# Changing a minibinder against an ACB domain-containing protein

The target is an ACB domain-containing protein from Mycosphaerellaceae.

Target sequence: MSAEFKKAAEDSKKLKTTPSNDQLLELYALYKVGNGEDFEKAAKPGVFDMKGKYKYNAWKKEVDEGTTADGAQQRYIALVDKLKSELGFDA

Starting binder sequence: PDEFYKKLKGMTPEERVKAVAKRLGITEEQLSDVFDDLFMRFAEELAKENYSDEDLVEIVKEVAKEHKIDLSKLFSPEILVDKGKEAYNEVNQ

Backbone model:
Amino acid sequence: MSAEFKKAAEDSKKLKTTPSNDQLLELYALYKVGNGEDFEKAAKPGVFDMKGKYKYNAWKKEVDEGTTADGAQQRYIALVDKLKSELGFDA
Amino acid sequence: PDEFYKKLKGMTPEERVKAVAKRLGITEEQLSDVFDDLFMRFAEELAKENYSDEDLVEIVKEVAKEHKIDLSKLFSPEILVDKGKEAYNEVNQ
């Protein structure tokens, strides 16, 4: 995990307003891939666990697209930087 | 309020899956596939700037038709749309 990626993850918690739901799902998915988590070992959400299905599907999408850990980290950093600019940030 | 919906409230997650699959006349695996498909399509639609509830209702009807199930035995499509939007609005890291 790069120092920039770790810092971006901490900064994402200090945004002045909440990102859109699709951005939250993208951050989640990029974090899982960027952190090197193994999707093949991920617990599949229950049939009616609707929130879990949204998150699982977002992570699966990145895996199916072949997103690398390095690529996910860079995209995560870039997305957090964008959100800090658009939503404000409590440094 | 739907009498079937009230019966689900007191059940464990496993009991709910079994009860819903039985009511629809399908297997639990088929039910899982239905909801996987539905929530994948909901996420795609809800990410759009200009989605409408009508578009989400159409997704419910299309999924039901493709999977050959009668969702009216459970809820109106509008109830399922409201639940899907609620869950989408509760996502976080």
């Amino acid at each position: 995990m790069s120092a920039e990626f770790k810092k971006a993850a901490e900064d994402s918690k200090k945004l002045k307003t909440t990102p859109s739901n699709d951005q939250l799902l993208e951050l989640y998915a990029l974090y899982k891939v960027g952190n090197g988590e193994d999707f093949e070992k991920a617990a599949k959400p229950g049939v009616f666990d609707m929130k879990g299905k949204y998150k699982y599907n977002a992570w699966k999408k990145e895996v199916d697209e072949g997103t690398t850990a390095d690529g996910a980290q860079q995209r995560y950093i870039a997305l957090v930087d964008k959100l800090k600019s658009e939503l404000g940030f409590d440094a | 309020p739907d009498e079937f919906y009230k019966k689900l409230k007191g059940m464990t997650p496993e009991e709910r899956v079994k009860a819903v699959a039985k009511r629809l006349g399908i297997t639990e695996e088929q039910l899982s596939d239905v909801f996987d498909d539905l929530f994948m399509r909901f996420a795609e639609e809800l990410a759009k700037e200009n989605y409408s509830d009508e578009d989400l209702v159409e997704i419910v009807k299309e999924v039901a038709k493709e999977h050959k199930i009668d969702l009216s035995k459970l809820f109106s499509p509008e109830i399922l749309v409201d639940k899907g939007k609620e869950a989408y609005n509760e996502v976080n890291q």

All structures and binding effects described here are computed predictions, and none has been measured.

## P13D

The starting design is the first incumbent, or best design so far. Its P13, in helix 2, makes no lasting contact with the target. Which is predicted to bind more strongly, the P13D candidate or the incumbent?

Neither; they look equivalent, and P13 stays. D13 just brushes target F48, and binder F35 gains a contact with target V47. Position 13 probably lies too far toward the edge of the interface for the new charge to matter.

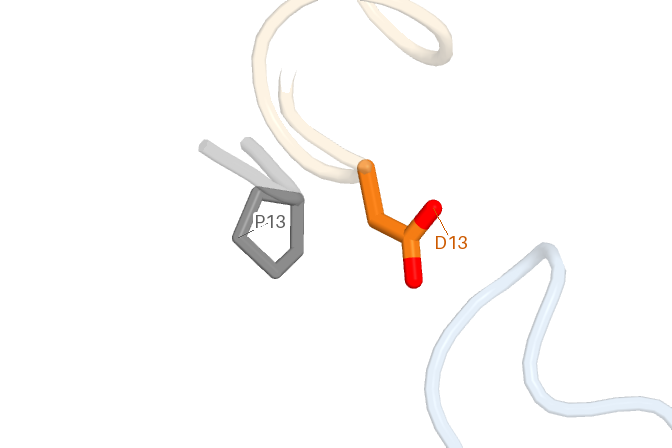
P13D, with the old side chain gray and the new one orange; target residues are blue in close-ups, but none is near enough to appear here. Only one of the repeated predictions is pictured each time, with dashes for its possible hydrogen bonds; the discussion ignores those that don't recur across predictions.

## A43M

Binder A43, in helix 3, rests its methyl group against target Y54. How does A43M alter the predicted interaction?

The interaction is diminished, so the incumbent keeps A43. The candidate cannot be placed reliably on the target, which leaves the methionine's contacts unknown. A plausible reading is that the space beside Y54 suits a methyl group and cannot easily take a longer chain.

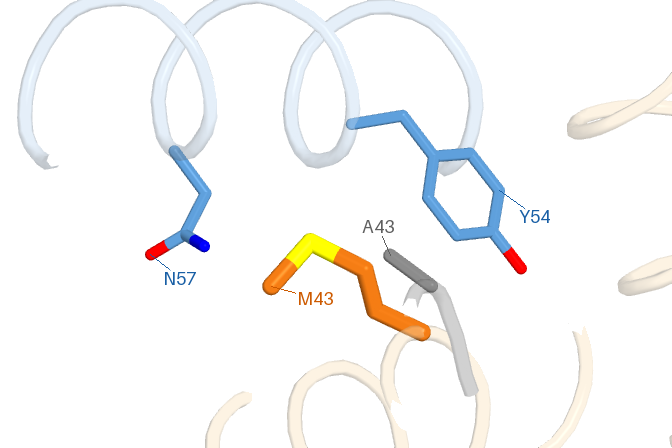
A43M, shown with target Y54 and N57.

## D36Y

Binder D36, in helix 3, forms salt bridges with target K44 and K53. True or false: compared with the incumbent, D36Y changes predicted binding very little?

False; predicted binding deteriorates sharply, and the change is dropped. No dependable bound arrangement emerges for this candidate. Tyrosine removes the negative charge that pairs with the lysines and adds a bulky ring, and either effect could contribute to the loss.

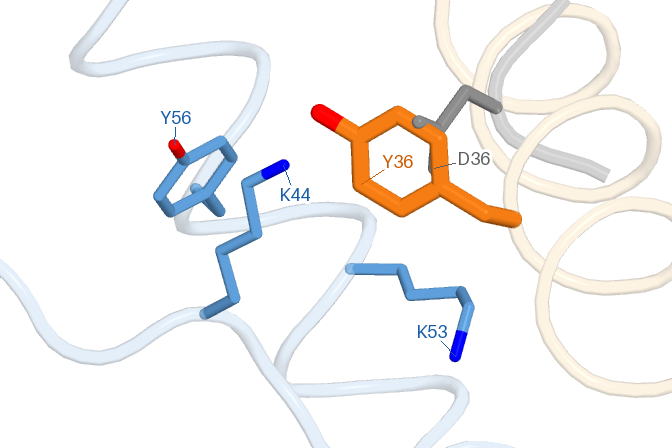
D36Y, shown with target K44, K53 and Y56.

## D33E

Binder D33 also lies in helix 3 but has no stable contact with the target. Which binds more strongly in the model, D33E or the incumbent?

The two come out about level, and D33 remains. E33 finds no steady partner either. Lengthening the side chain while keeping its charge apparently does little at a position that does not engage the target.

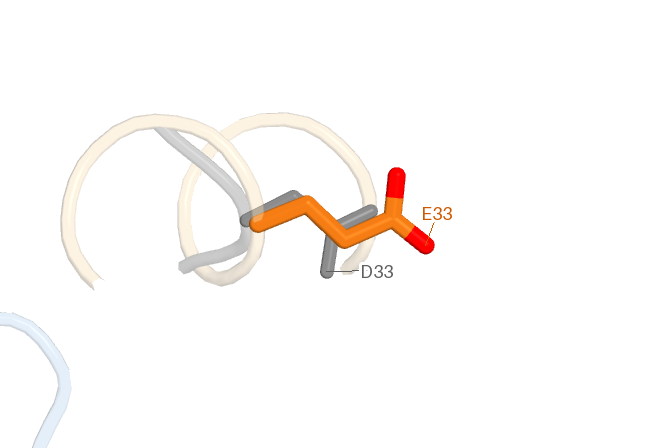
D33E, with no target residue close enough to be drawn.

## M40A

Binder M40, in helix 3, only grazes target N57. What does M40A do to the modelled interaction?

It leaves the interaction essentially unaltered, so M40 is retained. Alanine makes the same marginal contact with N57. Since most of the side chain can go at no evident cost, the methionine probably contributes little to the interface.

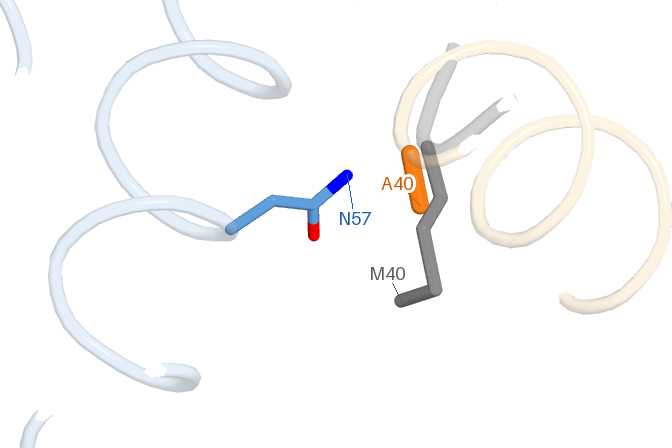
M40A, shown with target N57.

## F42M

The ring of binder F42, in helix 3, lies against target Y54. Is it true that F42M makes little difference to predicted binding?

No; binding is predicted to weaken, and F42 stays. M42 hardly reaches Y54. Both side chains are hydrophobic, but a flexible methionine probably cannot replace the broad, rigid surface that phenylalanine offers to another aromatic ring.

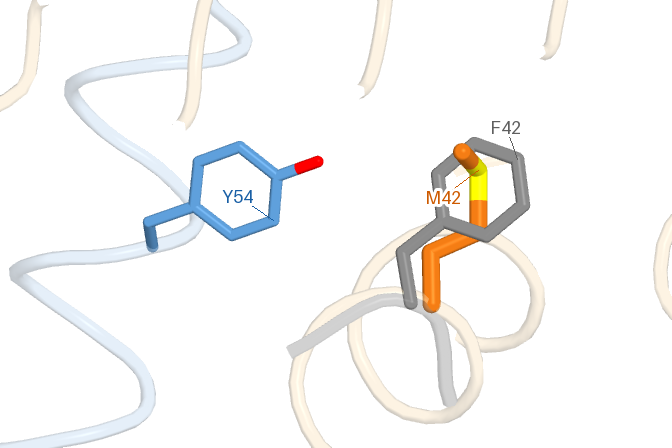
F42M, shown with target Y54.

## E90Q

Binder E90, in helix 5, has only a glancing contact with target K51. Between E90Q and the incumbent, which is expected to bind more strongly?

The candidate appears stronger in the prediction, so E90Q is carried forward in the new incumbent. Q90 touches K51 just as lightly. Glutamine keeps the shape of glutamate without its negative charge, which is no obvious advantage near a lysine, and the contacts do not explain the gain.

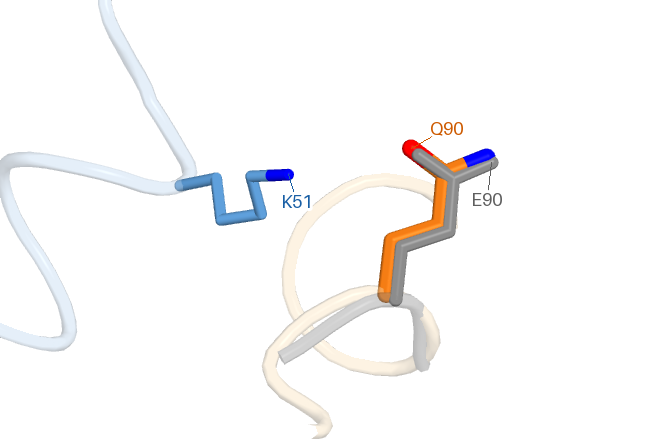
E90Q, shown with target K51.

## A87W

Binder A87, in helix 5, sits against target M50 and Y54. How does the computed interaction respond to A87W?

It is greatly diminished, and the incumbent keeps A87. The model settles on no trustworthy placement for the candidate. Where a methyl group already reaches the target, the large double ring of tryptophan probably has nowhere to go without forcing the surfaces apart.

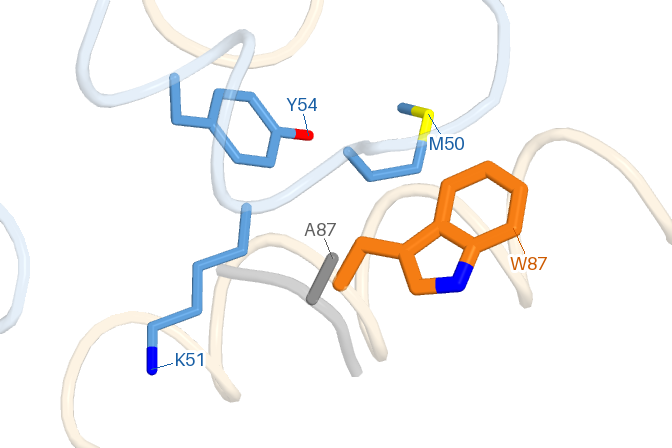
A87W, shown with target M50, K51 and Y54.

## F39Y

Binder F39, in helix 3, presses against target M50, K53 and Y54. True or false: F39Y leaves predicted binding much as it is?

False; predicted binding deteriorates, and the change is set aside. Y39 still meets M50 and Y54 but loses K53. Elsewhere, binder Q90 gains contact with target K51, and binder V91 with target L24. Tyrosine adds only a hydroxyl, so the site may be short of room or poorly suited to burying a polar group.

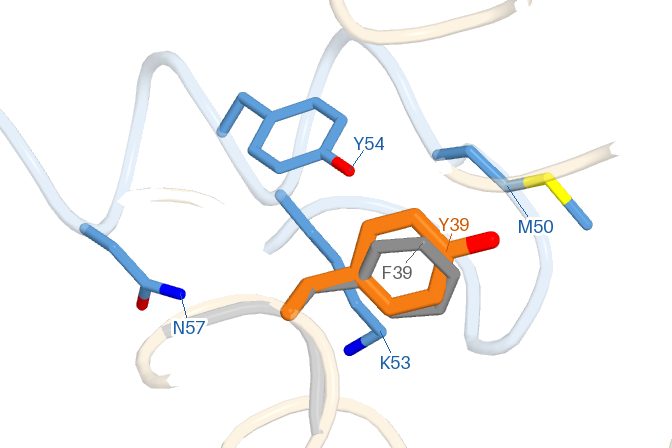
F39Y, shown with target M50, K53, Y54 and N57.

## F35M

In the incumbent, F35 of helix 3 contacts target V47, F48 and K53. Does F35M or the incumbent have the stronger predicted binding?

Neither stands out, so F35 is kept. M35 reaches the same target residues, while binder V91 and N92 pick up contacts with target L24. This patch seems to need a hydrophobic partner of about this size, whether or not it is aromatic.

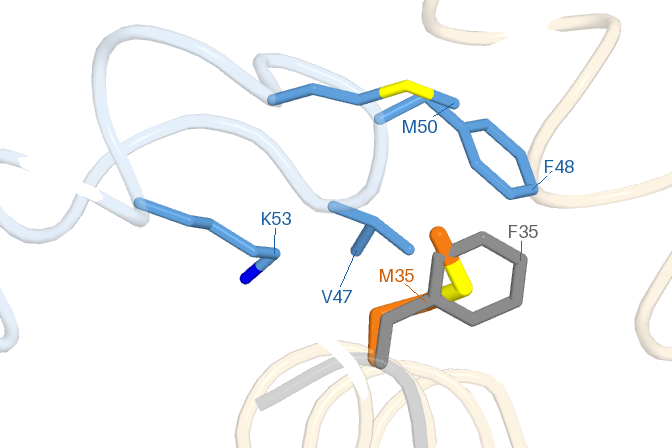
F35M, shown with target V47, F48, M50 and K53.

## F42M with E90Q in place

Binder F42, in helix 3, still leans on target Y54 now that the incumbent carries E90Q. How does F42M affect the predicted interaction in this setting?

The interaction is again diminished, and F42 remains. The methionine only skims Y54, and a new contact between binder N92 and target L24 does not make up for it. The same result in both backgrounds supports the idea that the ring matters here.

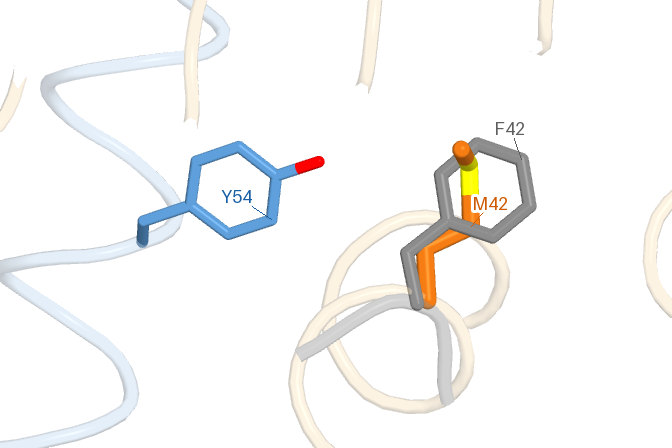
F42M in the E90Q binder, shown with target Y54.

## Y88F

Binder Y88, in helix 5, lies against target N21, L25 and Y54 and donates a hydrogen bond to the backbone of target D22. True or false: Y88F has very little effect on computed binding?

False; computed binding weakens, so Y88 stays. F88 contacts N21, D22, L25 and Y54, and its backbone forms a hydrogen bond with N21. It has no hydroxyl to bond with the D22 backbone, however, and that is the likely cause of the loss.

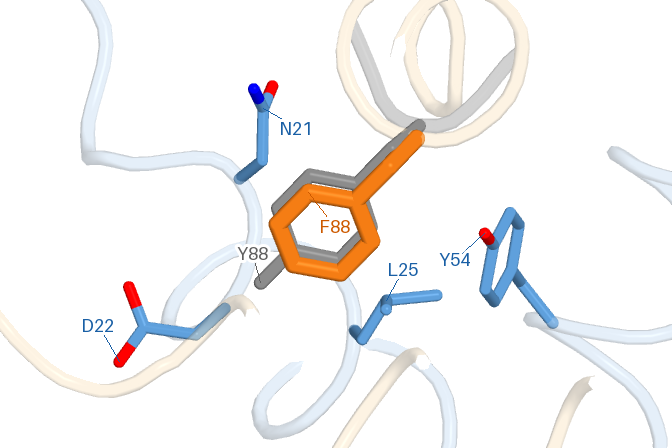
Y88F, shown with target N21, D22, L25 and Y54.

## F35W

The next change is F35W, at the binder's helix 3 position that meets target V47, F48 and K53. Which is predicted to hold the target more strongly, the candidate or the incumbent?

The incumbent is, and it keeps F35. W35 has the same partners, and binder V91 and N92 gain contact with target L24, so the contacts alone do not account for the decline. Given that methionine is tolerated, tryptophan may simply be too bulky to fit comfortably.

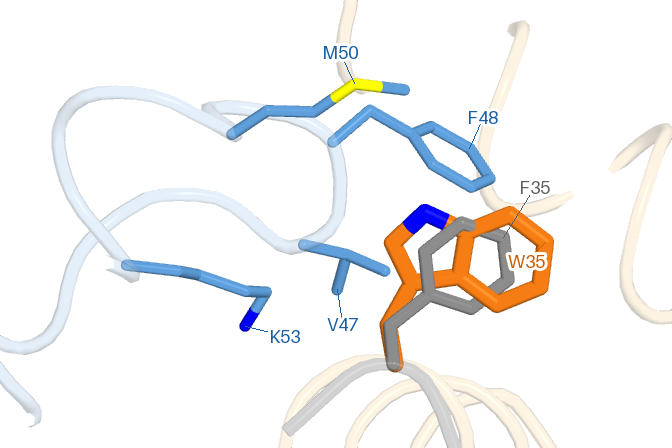
F35W, shown with target V47, F48, M50 and K53.

## S32V

Binder S32, in helix 3, lightly brushes target K44, V47 and K53. What happens to the modelled interaction with S32V?

It is diminished, and S32 is retained. V32 keeps only a faint contact with V47, and binder F35 loses its contact with target K53. A small polar residue may suit the nearby lysines better than a branched hydrophobic one, which could also disturb the packing of its neighbours.

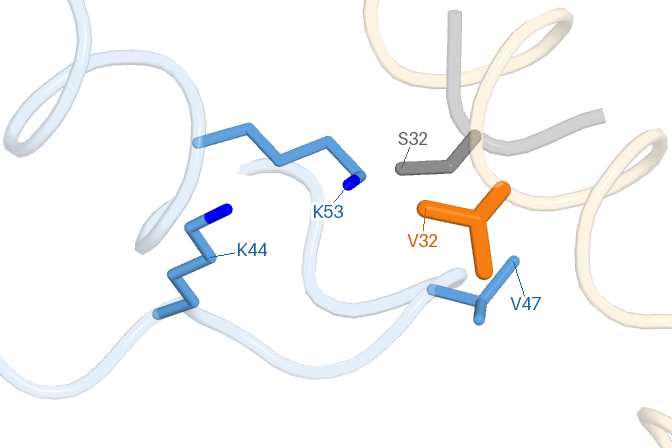
S32V, shown with target K44, V47 and K53.

## F39A

F39A removes the ring from binder F39, which contacts target M50, K53 and Y54 from helix 3. True or false: predicted binding hardly changes?

False; predicted binding improves greatly, and F39A joins E90Q in the new incumbent. Despite its size, A39 still meets M50, K53 and Y54. Binder F42 gains contact with target M50, binder A87 with target K51, and binder V91 with target L24. Meanwhile, binder D36 loses its salt bridge to target K44, and binder K83 its contact with target M50.

The ring may have been propping the surfaces apart, so that removing it lets them settle together. Limited room would also fit the poorer prediction for the larger tyrosine.

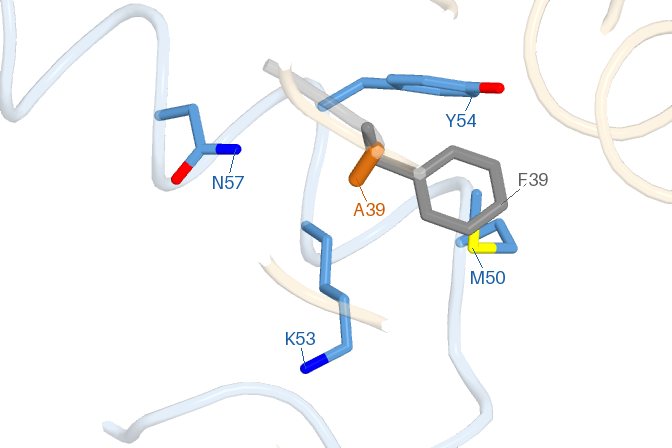
F39A, shown with target M50, K53, Y54 and N57.

## P13D with F39A and E90Q in place

In the new incumbent, P13 of helix 2 still has no lasting contact with the target. Which is now expected to bind more strongly, P13D or the incumbent?

Neither; they again look equivalent, and P13 stays. D13 makes no steady contact either, which suggests that this position remains outside the rearranged interface.

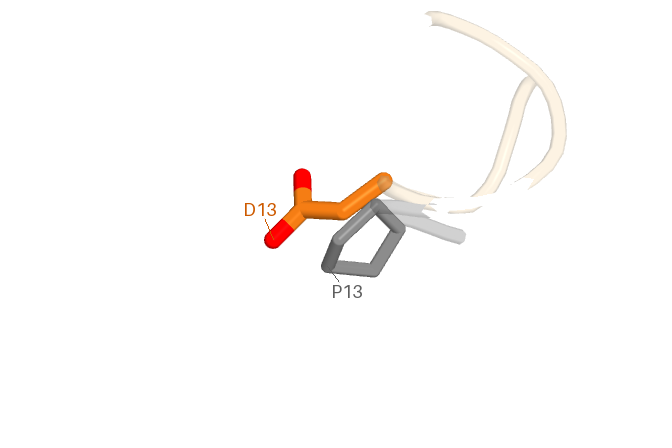
P13D in the binder carrying F39A and E90Q, with no target residue near enough to be drawn.

## A87V

Binder A87, in helix 5, now nestles against target M50, K51 and Y54. How does A87V alter the predicted interaction?

The interaction is severely diminished, so A87 is kept. V87 touches the same residues, but the backbone of binder Y88 loses its hydrogen bond to target N21. The extra methyl groups probably nudge helix 5 out of position. Taken with A87W, this points to a site with very little room beyond alanine.

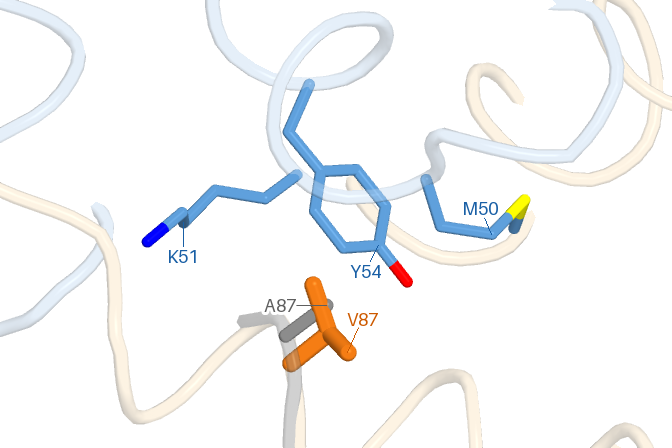
A87V, shown with target M50, K51 and Y54.

## F35M with F39A and E90Q in place

Binder F35, in helix 3, now rests on target F48 and K53. Is it true that F35M changes modelled binding very little in this background?

Yes, and the incumbent stands. M35 keeps the contact with F48 and trades K53 for target V47. Once more, a flexible hydrophobic chain seems able to stand in for the ring at this position.

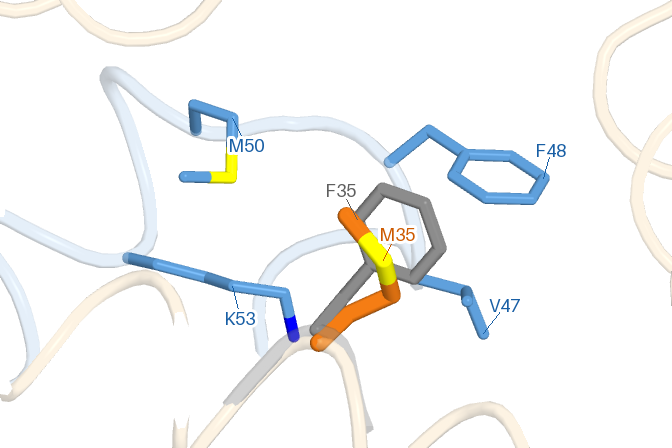
F35M in the binder carrying F39A and E90Q, shown with target V47, F48, M50 and K53.

## The design with F39A and E90Q

The best design overall carries F39A and E90Q. It is predicted to bind far more strongly than the starting design, and its interface is modelled with confidence.

Final binder sequence: PDEFYKKLKGMTPEERVKAVAKRLGITEEQLSDVFDDLAMRFAEELAKENYSDEDLVEIVKEVAKEHKIDLSKLFSPEILVDKGKEAYNQVNQ

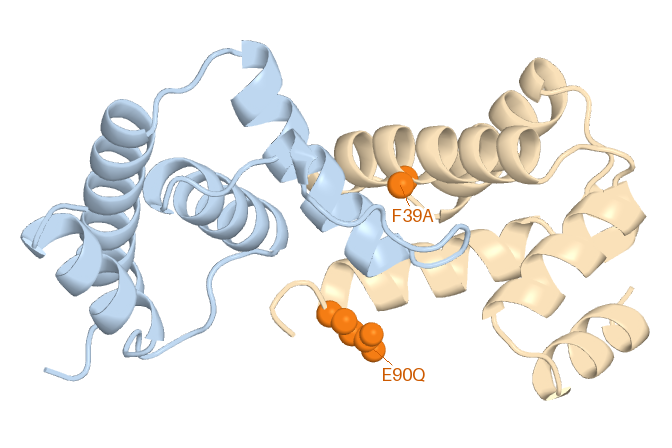
The whole final complex, with the target pale blue, the binder pale orange and the side chains changed by F39A and E90Q as orange spheres.

## What this target wants from a binder

The predictions favor a close fit of binder helices 3 and 5 around target M50 and Y54, with alanine at binder positions 39, 43 and 87. Every larger residue tried at these positions fares worse. Beside the alanines, they favor aromatic rings against Y54: phenylalanine at binder position 42 and tyrosine at 88, where removing the hydroxyl is costly.

Target loop residues V47 and F48 meet a hydrophobic group formed by binder V17, V20, L31 and F35. Of these, only position 35 is varied, and it accepts phenylalanine or methionine. Near target K53, the predictions favor aspartate over tyrosine at binder position 36, where it forms a salt bridge, and serine over valine at 32. Glutamine is preferred to glutamate at binder position 90, for no clear structural reason.

The final model also has hydrogen bonds from the binder's G84 backbone to target Y54 and from binder N89 to target N21, while binder V91 lies against target N21, L24, L25 and Y54. No candidate tests those binder positions. The changes tried at binder positions 13, 33 and 40 make little difference.

Above all, the predictions argue against adding bulk at binder position 87 or exchanging D36 for a large neutral ring. They also disfavor bulk at 39 and 43, tryptophan at 35, and the loss of the F42 ring or the Y88 hydroxyl.